The target was a nuclease homologue from Bosea lathyri.

Target sequence: MVRLDGVEGPGASDVCLDETGAKWACGLQARAALHNLLAGSTLYCKPRQSLGPDQYTSRCVLGSVGGSNWTDRDLAFLLVELGWARPTGTMIERLAPYARAAQQGKLGLWRGDWSIAPPARVN

Starting minibinder: MIEVEEDNLKAYPYPGLIVLVIRYPNGDMIVKFFRNPKELKEFVRNFPSPDPELIRKMRRLKRRFLRELQ

Co-folded model of the target and the binder:
Amino acid sequence: MVRLDGVEGPGASDVCLDETGAKWACGLQARAALHNLLAGSTLYCKPRQSLGPDQYTSRCVLGSVGGSNWTDRDLAFLLVELGWARPTGTMIERLAPYARAAQQGKLGLWRGDWSIAPPARVN
Amino acid sequence: MIEVEEDNLKAYPYPGLIVLVIRYPNGDMIVKFFRNPKELKEFVRNFPSPDPELIRKMRRLKRRFLRELQ
Repeated sequence: MVRLDGVEGPGASDVCLDETGAKWACGLQARAALHNLLAGSTLYCKPRQSLGPDQYTSRCVLGSVGGSNWTDRDLAFLLVELGWARPTGTMIERLAPYARAAQQGKLGLWRGDWSIAPPARVN
Repeated sequence: MIEVEEDNLKAYPYPGLIVLVIRYPNGDMIVKFFRNPKELKEFVRNFPSPDPELIRKMRRLKRRFLRELQ
């Protein structure tokens, strides 16, 4: 499985809070959004950071044949811009304008200011 | 997990999708996502590579992967 460099998002089982404090299945919705971006598409990935033997984070560009609106768009940038991922590490400054836009638009997890409820941290 | 590998090629199922990975010597990868086996078959049939060894590996990977799905 490809791991994107410099971003993090909700796990598939994560539940978030919206602006009123109501719960919503943000993990499942983020996975659905990713599925819709990827279905029938191609990623071109370059390895970036080693996490151990044969394990790397990658930078991936999403494209499609024939001039799709997503041609040559970095997947990490797209996910941050849509509010499904948040920048980490060395990518924070480079991705800040995209994260700010998603926050201002209340997109994705920014509906509730990135509030993830804590059920998965209990034994 | 159903995962089939031929040298630098790998195929596996993902919820609602079929994933094909093409790995290059410098570590770059192409990752393609197909909605169903028909799309995978069409891609392999129309694969435009001038490299006959890559074409043969791709066809073998497809056959092995589709057999595992049955």

All structures and binding effects here were predicted by evaluating modelled interfaces, not measured.

## Design 1: M29V

M29, on the binder's fourth strand, lay against the target's C45 and shared a backbone hydrogen bond with it. Under M29V, interaction with the target was predicted to be strongly disfavoured. No reliable bound arrangement emerged, and the starting sequence remained the working design. Valine, short and branched, probably could not reach where methionine had.

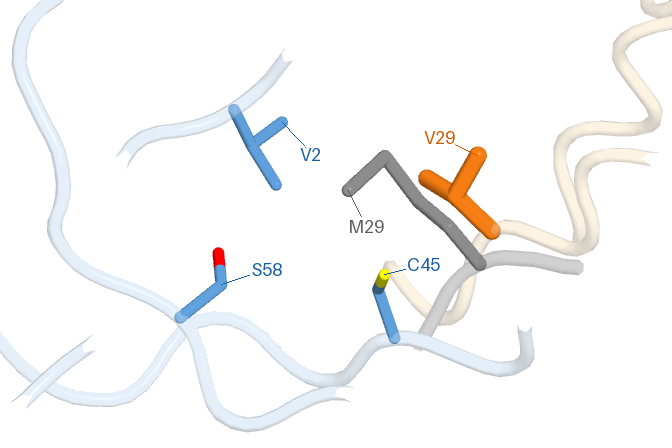
M29V near target V2, C45 and S58, with the old side chain gray, the new one orange and target residues blue. Throughout, dashed lines are the polar contacts of just the one model drawn; the text follows the consensus of the predictions, so the two can differ.

## Design 2: M1S

The binder's own M1, at its N-terminus, had no lasting contact with the target. What M1S produced was tighter predicted binding, and this became the working design. The small, polar serine made no lasting contact either, so the interface did not explain the gain.

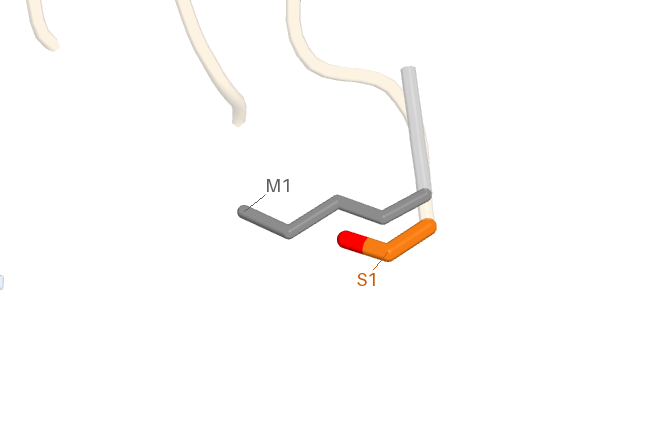
M1S in the binder, with no target residue close enough to draw.

## Design 3: D28E

D28, on the binder's fourth strand, formed a salt bridge with the target's K46. Following D28E, the binder was predicted to bind about as strongly as before, and D28 was retained. The longer glutamate rested against K46 without forming the bridge, suggesting that this ion pair was not essential.

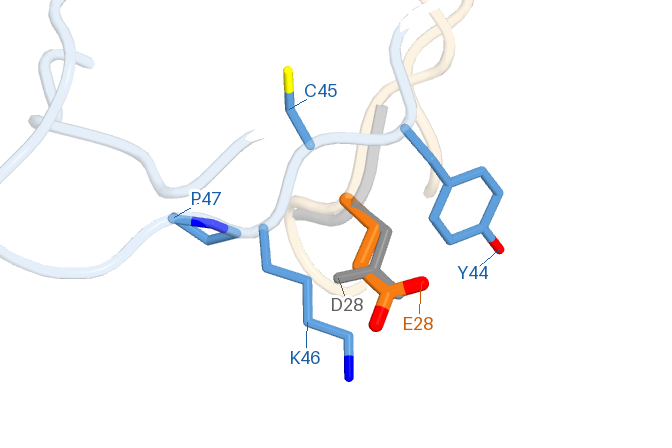
D28E beside target Y44, C45, K46 and P47.

## Design 4: F33W

The ring of F33, further along that strand, sat against the target's L38 and L43, while its backbone hydrogen-bonded to target G40 and S41. Carrying F33W, the binder was computed to bind far worse than the working design, and the change was dropped. The model could not place it with confidence. Tryptophan's double ring was probably too large for the space beside the leucines.

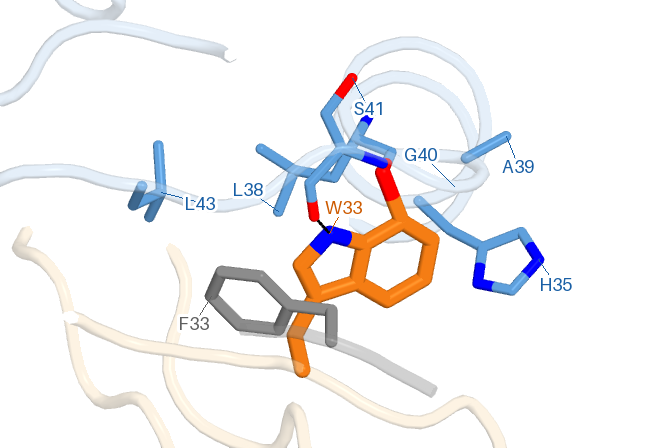
F33W among target H35, L38, A39, G40, S41 and L43.

## Design 5: M29L

Binder M29 met the target's C45 through both side chain and backbone. With M29L, the binder was expected to bind less avidly, so methionine stayed. Leucine kept the backbone hydrogen bond but lost the side-chain contact. As with valine, being hydrophobic was not enough, and methionine's flexible, unbranched chain seemed the better fit.

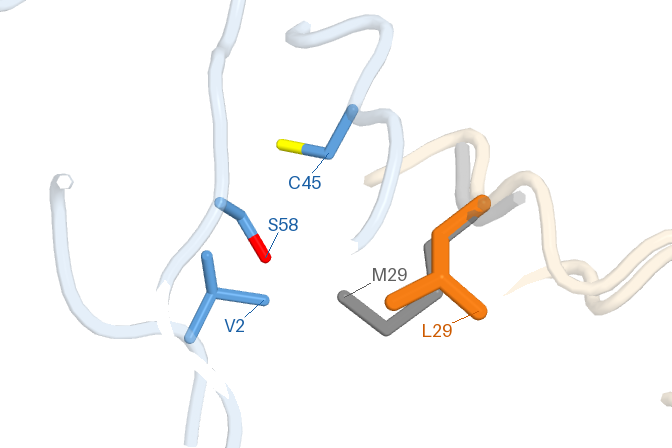
M29L near target V2, C45 and S58.

## Design 6: R35K

R35, in the loop after the binder's fourth strand, leaned on the target's A39 and hydrogen-bonded to its backbone. By the model's reckoning, R35K was a weaker binder than the working design, and it was set aside. Lysine still touched A39, but the hydrogen bond was gone. Since the charge was the same, the reach and geometry of arginine's guanidinium group likely made the difference.

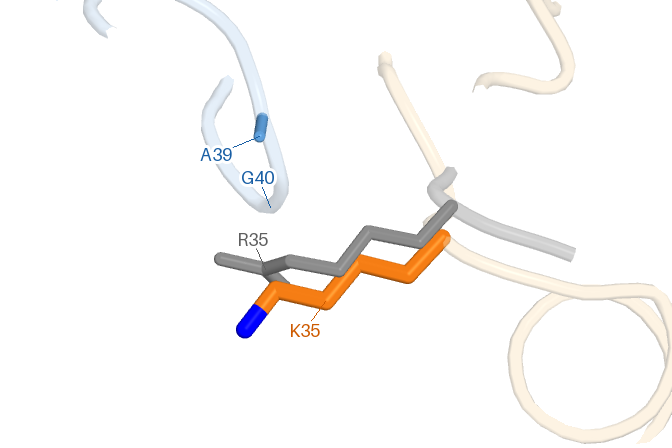
R35K beside target A39 and G40.

## Design 7: F33H

Binder F33 covered the target's L38 and L43, with backbone bonds to G40 and S41. Under F33H, the modelled interaction was heavily disfavoured, and phenylalanine was kept. No convincing complex was found. Histidine's smaller, polar ring was probably a poor partner for leucines. Together with F33W, this suggested that both size and hydrophobicity mattered here.

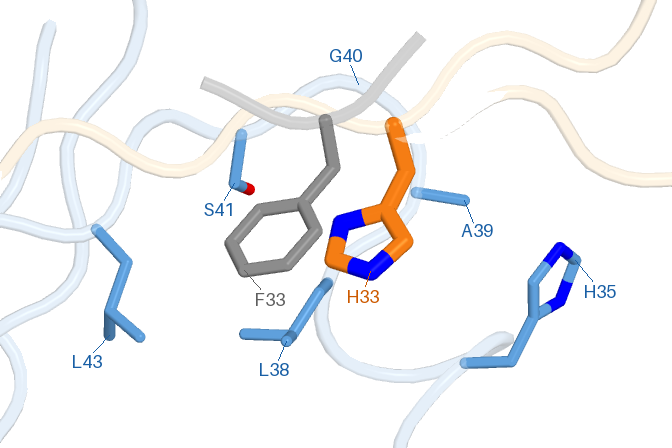
F33H among target H35, L38, A39, G40, S41 and L43.

## Design 8: L17A

L17, on the binder's third strand, rested on H35 of a target helix and on A39 just beyond it. What L17A produced was much weaker predicted binding, so it was not carried forward. The binder had no well-defined placement. Trimming leucine to a methyl group presumably removed nonpolar surface needed against the helix.

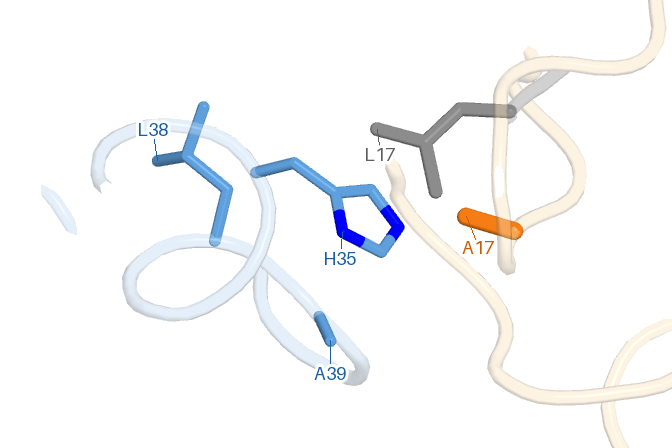
L17A facing target H35, L38 and A39.

## Design 9: L17Y

The same binder leucine, in contact with target H35 and A39, was replaced by tyrosine. Following L17Y, the binder was predicted to bind far more weakly, and L17 stayed. Again the model settled on no dependable complex. Alanine had apparently been too small, and tyrosine was likely too long and rigid, pointing to a snug site for a medium-sized side chain.

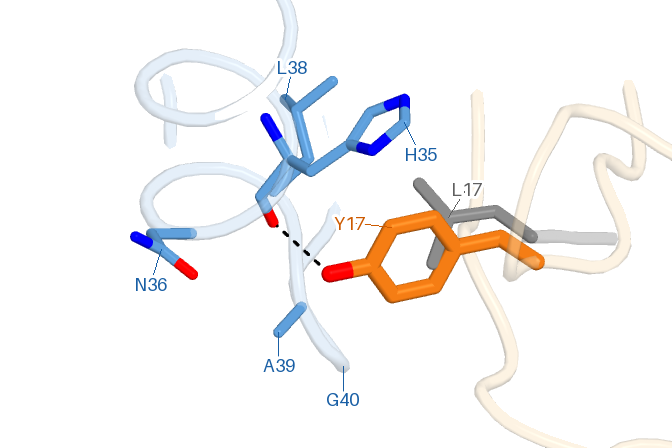
L17Y facing target H35, N36, L38, A39 and G40.

## Design 10: V31A

V31, midway along the binder's fourth strand, paired with the target's L43 through a backbone hydrogen bond. Carrying V31A, the binder was modelled as binding worse than the working design, which stood unchanged.

The backbone bond survived, but other contacts shifted. Binder Y14 and L17 gained contact with target L38, and binder M29 with target V2, while binder K32 no longer lay against target T42. Alanine favours strands less than valine and fills less space, so it may have let the binder settle into a poorer fit.

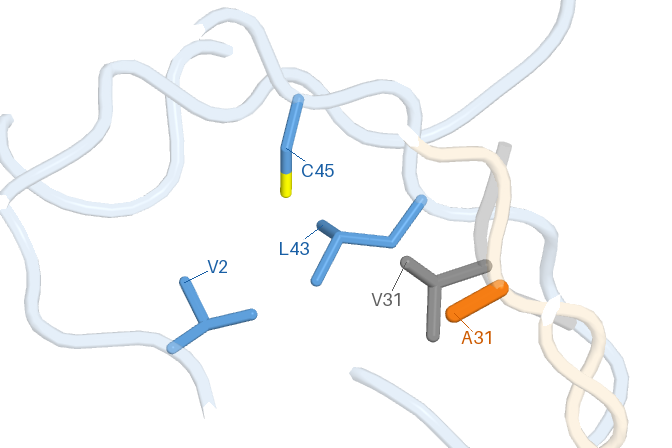
V31A near target V2, L43 and C45.

## Design 11: E53R

E53, in the binder's second helix, made no persistent contact with the target. With E53R, the binder was expected to bind far less avidly, and the change was discarded. No trustworthy bound arrangement was obtained. Target contacts offered no explanation, though reversing the charge might have disturbed the binder's own arginine- and lysine-rich helix.

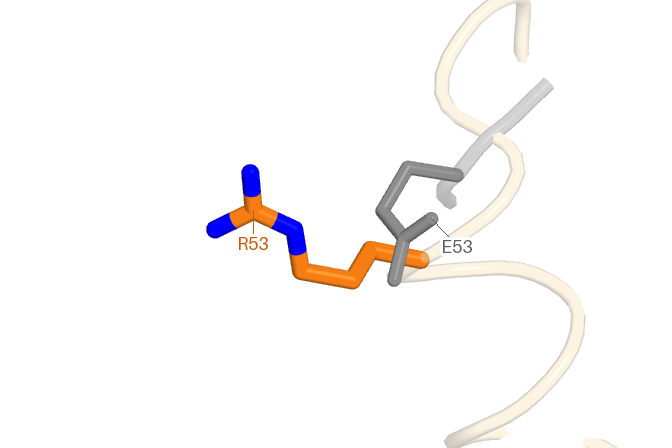
E53R in the binder, with no target residue within drawing range.

## Design 12: Y14F

In the working design, Y14 on the binder's second strand lay against the target's M1. By the model's reckoning, Y14F was about as good a binder, and tyrosine was retained. Phenylalanine only grazed target L34, and binder K32 lost its close packing with target T42. Neither the hydroxyl nor the contact with target M1 appeared to be crucial.

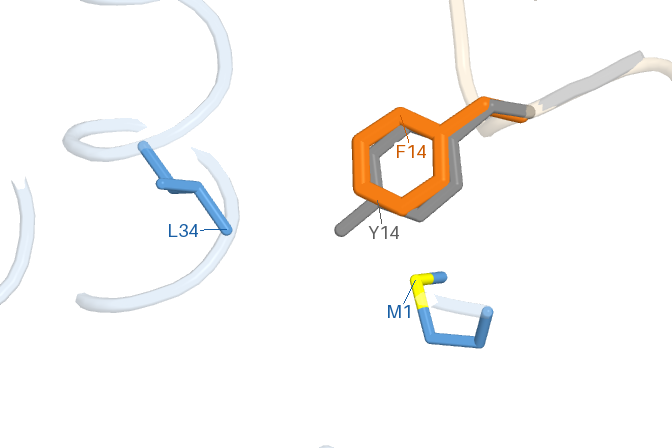
Y14F near target M1 and L34.

## Design 13: Y12D

Y12, also on the binder's second strand, just brushed the target's M1. Under Y12D, interaction was predicted to be sharply disfavoured, so Y12 stayed. The model gave no assured placement. So light a contact hardly explained the loss. Aspartate is charged and a poor strand former, and it may have unsettled the binder's sheet.

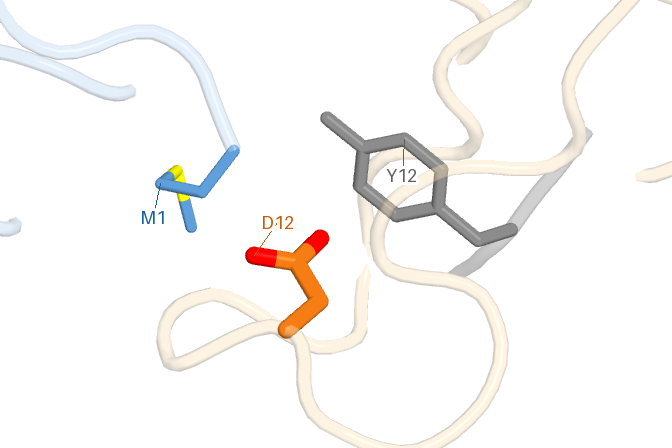
Y12D overlaid on the working design's pose, with target M1.

## Design 14: P15L

P15, in the loop between the binder's second and third strands, touched the target's R31. What P15L produced was much tighter predicted binding, and the variant, which still carried M1S, became the working design.

Leucine spread across R31, L34 and H35 of the target helix, and its backbone hydrogen-bonded to H35. Binder L17 also gained contact with target L38. The gain likely came from covering more of the helix, helped by a freer backbone that, unlike proline's, had an amide hydrogen to offer.

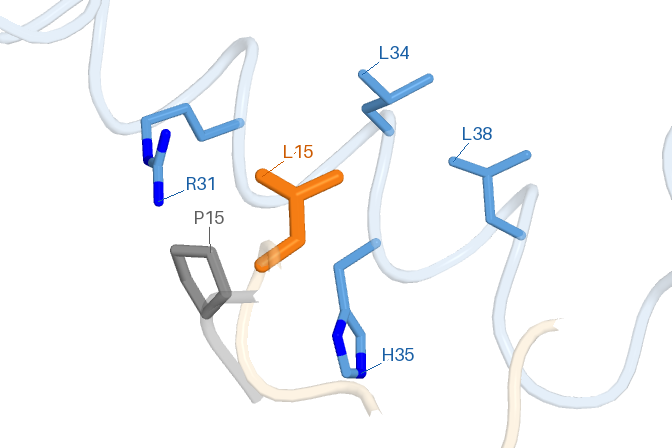
P15L beside target R31, L34, H35 and L38.

## Design 15: Y14W

Binder Y14, now next to L15, still rested on the target's M1. Following Y14W, the binder was computed to bind about as strongly as before, and the change was not adopted. Tryptophan lay against target L34 and L38 instead. As with phenylalanine, one contact seemed to be traded for another, suggesting room for different aromatic rings.

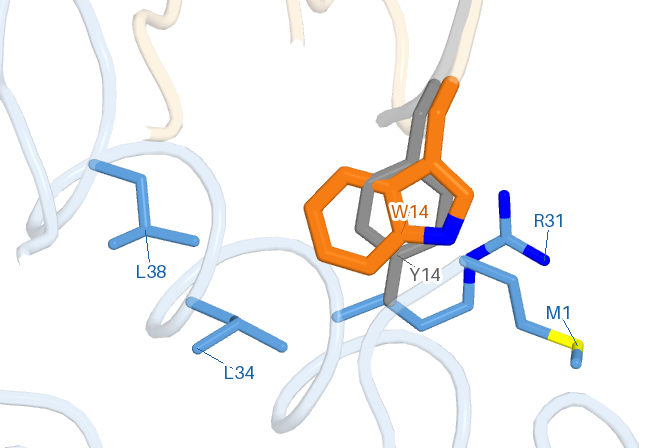
Y14W near target M1, R31, L34 and L38.

## Design 16: M29V

M29V was tried again, now with M1S and P15L in place and with methionine still lying against the target's C45. Carrying it, the binder was predicted to bind far worse than the working design, and M29 was kept. This time a complex was modelled, in which valine held the backbone bond to C45 but lost the side-chain contact. That echoed leucine and supported the inference that strand pairing alone was insufficient here.

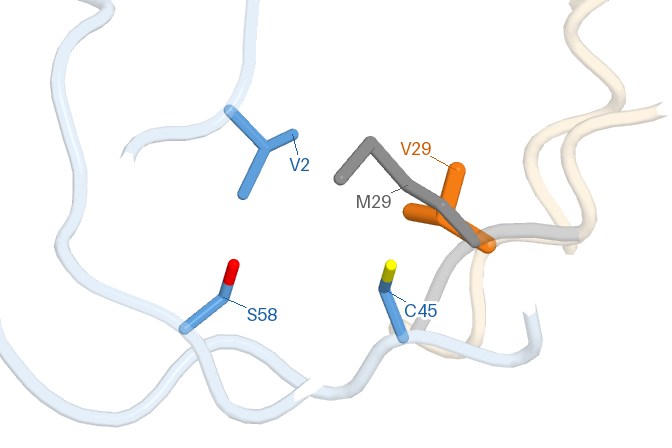
M29V in the L15-containing binder, near target V2, C45 and S58.

## Design 17: I2F

I2, near the binder's N-terminus, had no stable contact with the target. With I2F, the binder was expected to bind much as before, and isoleucine stayed. Phenylalanine found no lasting contact either, probably because the position lay away from the interface.

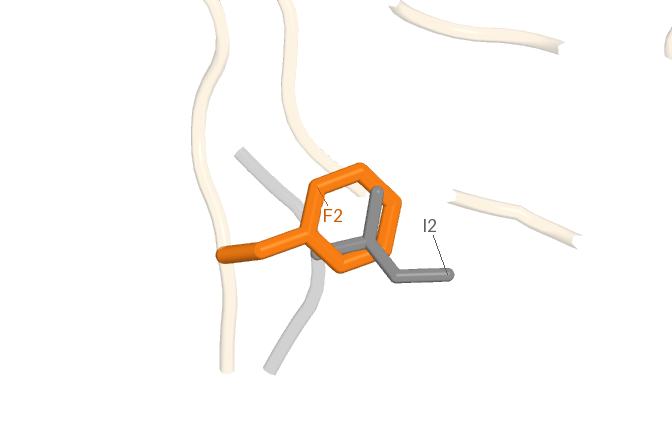
I2F in the binder, with no target residue near enough to show.

## What the predictions favoured

The best design overall was Design 14, carrying M1S+P15L. It was predicted to bind far better than the starting minibinder, with a confidently modelled interface.

Final sequence: SIEVEEDNLKAYPYLGLIVLVIRYPNGDMIVKFFRNPKELKEFVRNFPSPDPELIRKMRRLKRRFLRELQ

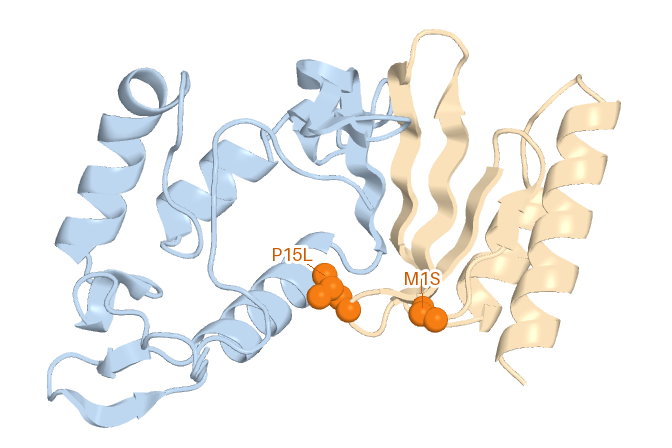
The whole final complex, with the target pale blue, the binder pale orange and the side chains that differ from the start as orange spheres.

The predictions favoured a binder strand paired, backbone to backbone, with the target between G40 and C45. On that strand they preferred flexible methionine at 29 against target C45, valine over alanine at 31, and phenylalanine at 33 against target L38 and L43. Just beyond it, arginine at 35 supplied a hydrogen bond to the backbone of target A39 that lysine did not. Binder I30 and K32 contacted target Y44 and T42, respectively, but were never varied.

Against the target helix, the predictions favoured medium-sized aliphatic side chains: leucine at 15 over R31, L34 and H35, and leucine at 17 over H35, L38 and A39. Binder position 14 accepted each aromatic tried, 28 accepted either acid, and 2 accepted phenylalanine. Serine at 1 helped for no evident reason.

The choices to avoid, by these predictions, were valine or leucine at 29, a bulkier or more polar ring at 33, a much smaller or larger residue at 17, and proline at 15. Y12D and E53R were also heavily disfavoured, so having little or no contact with the target did not make a position safe to change.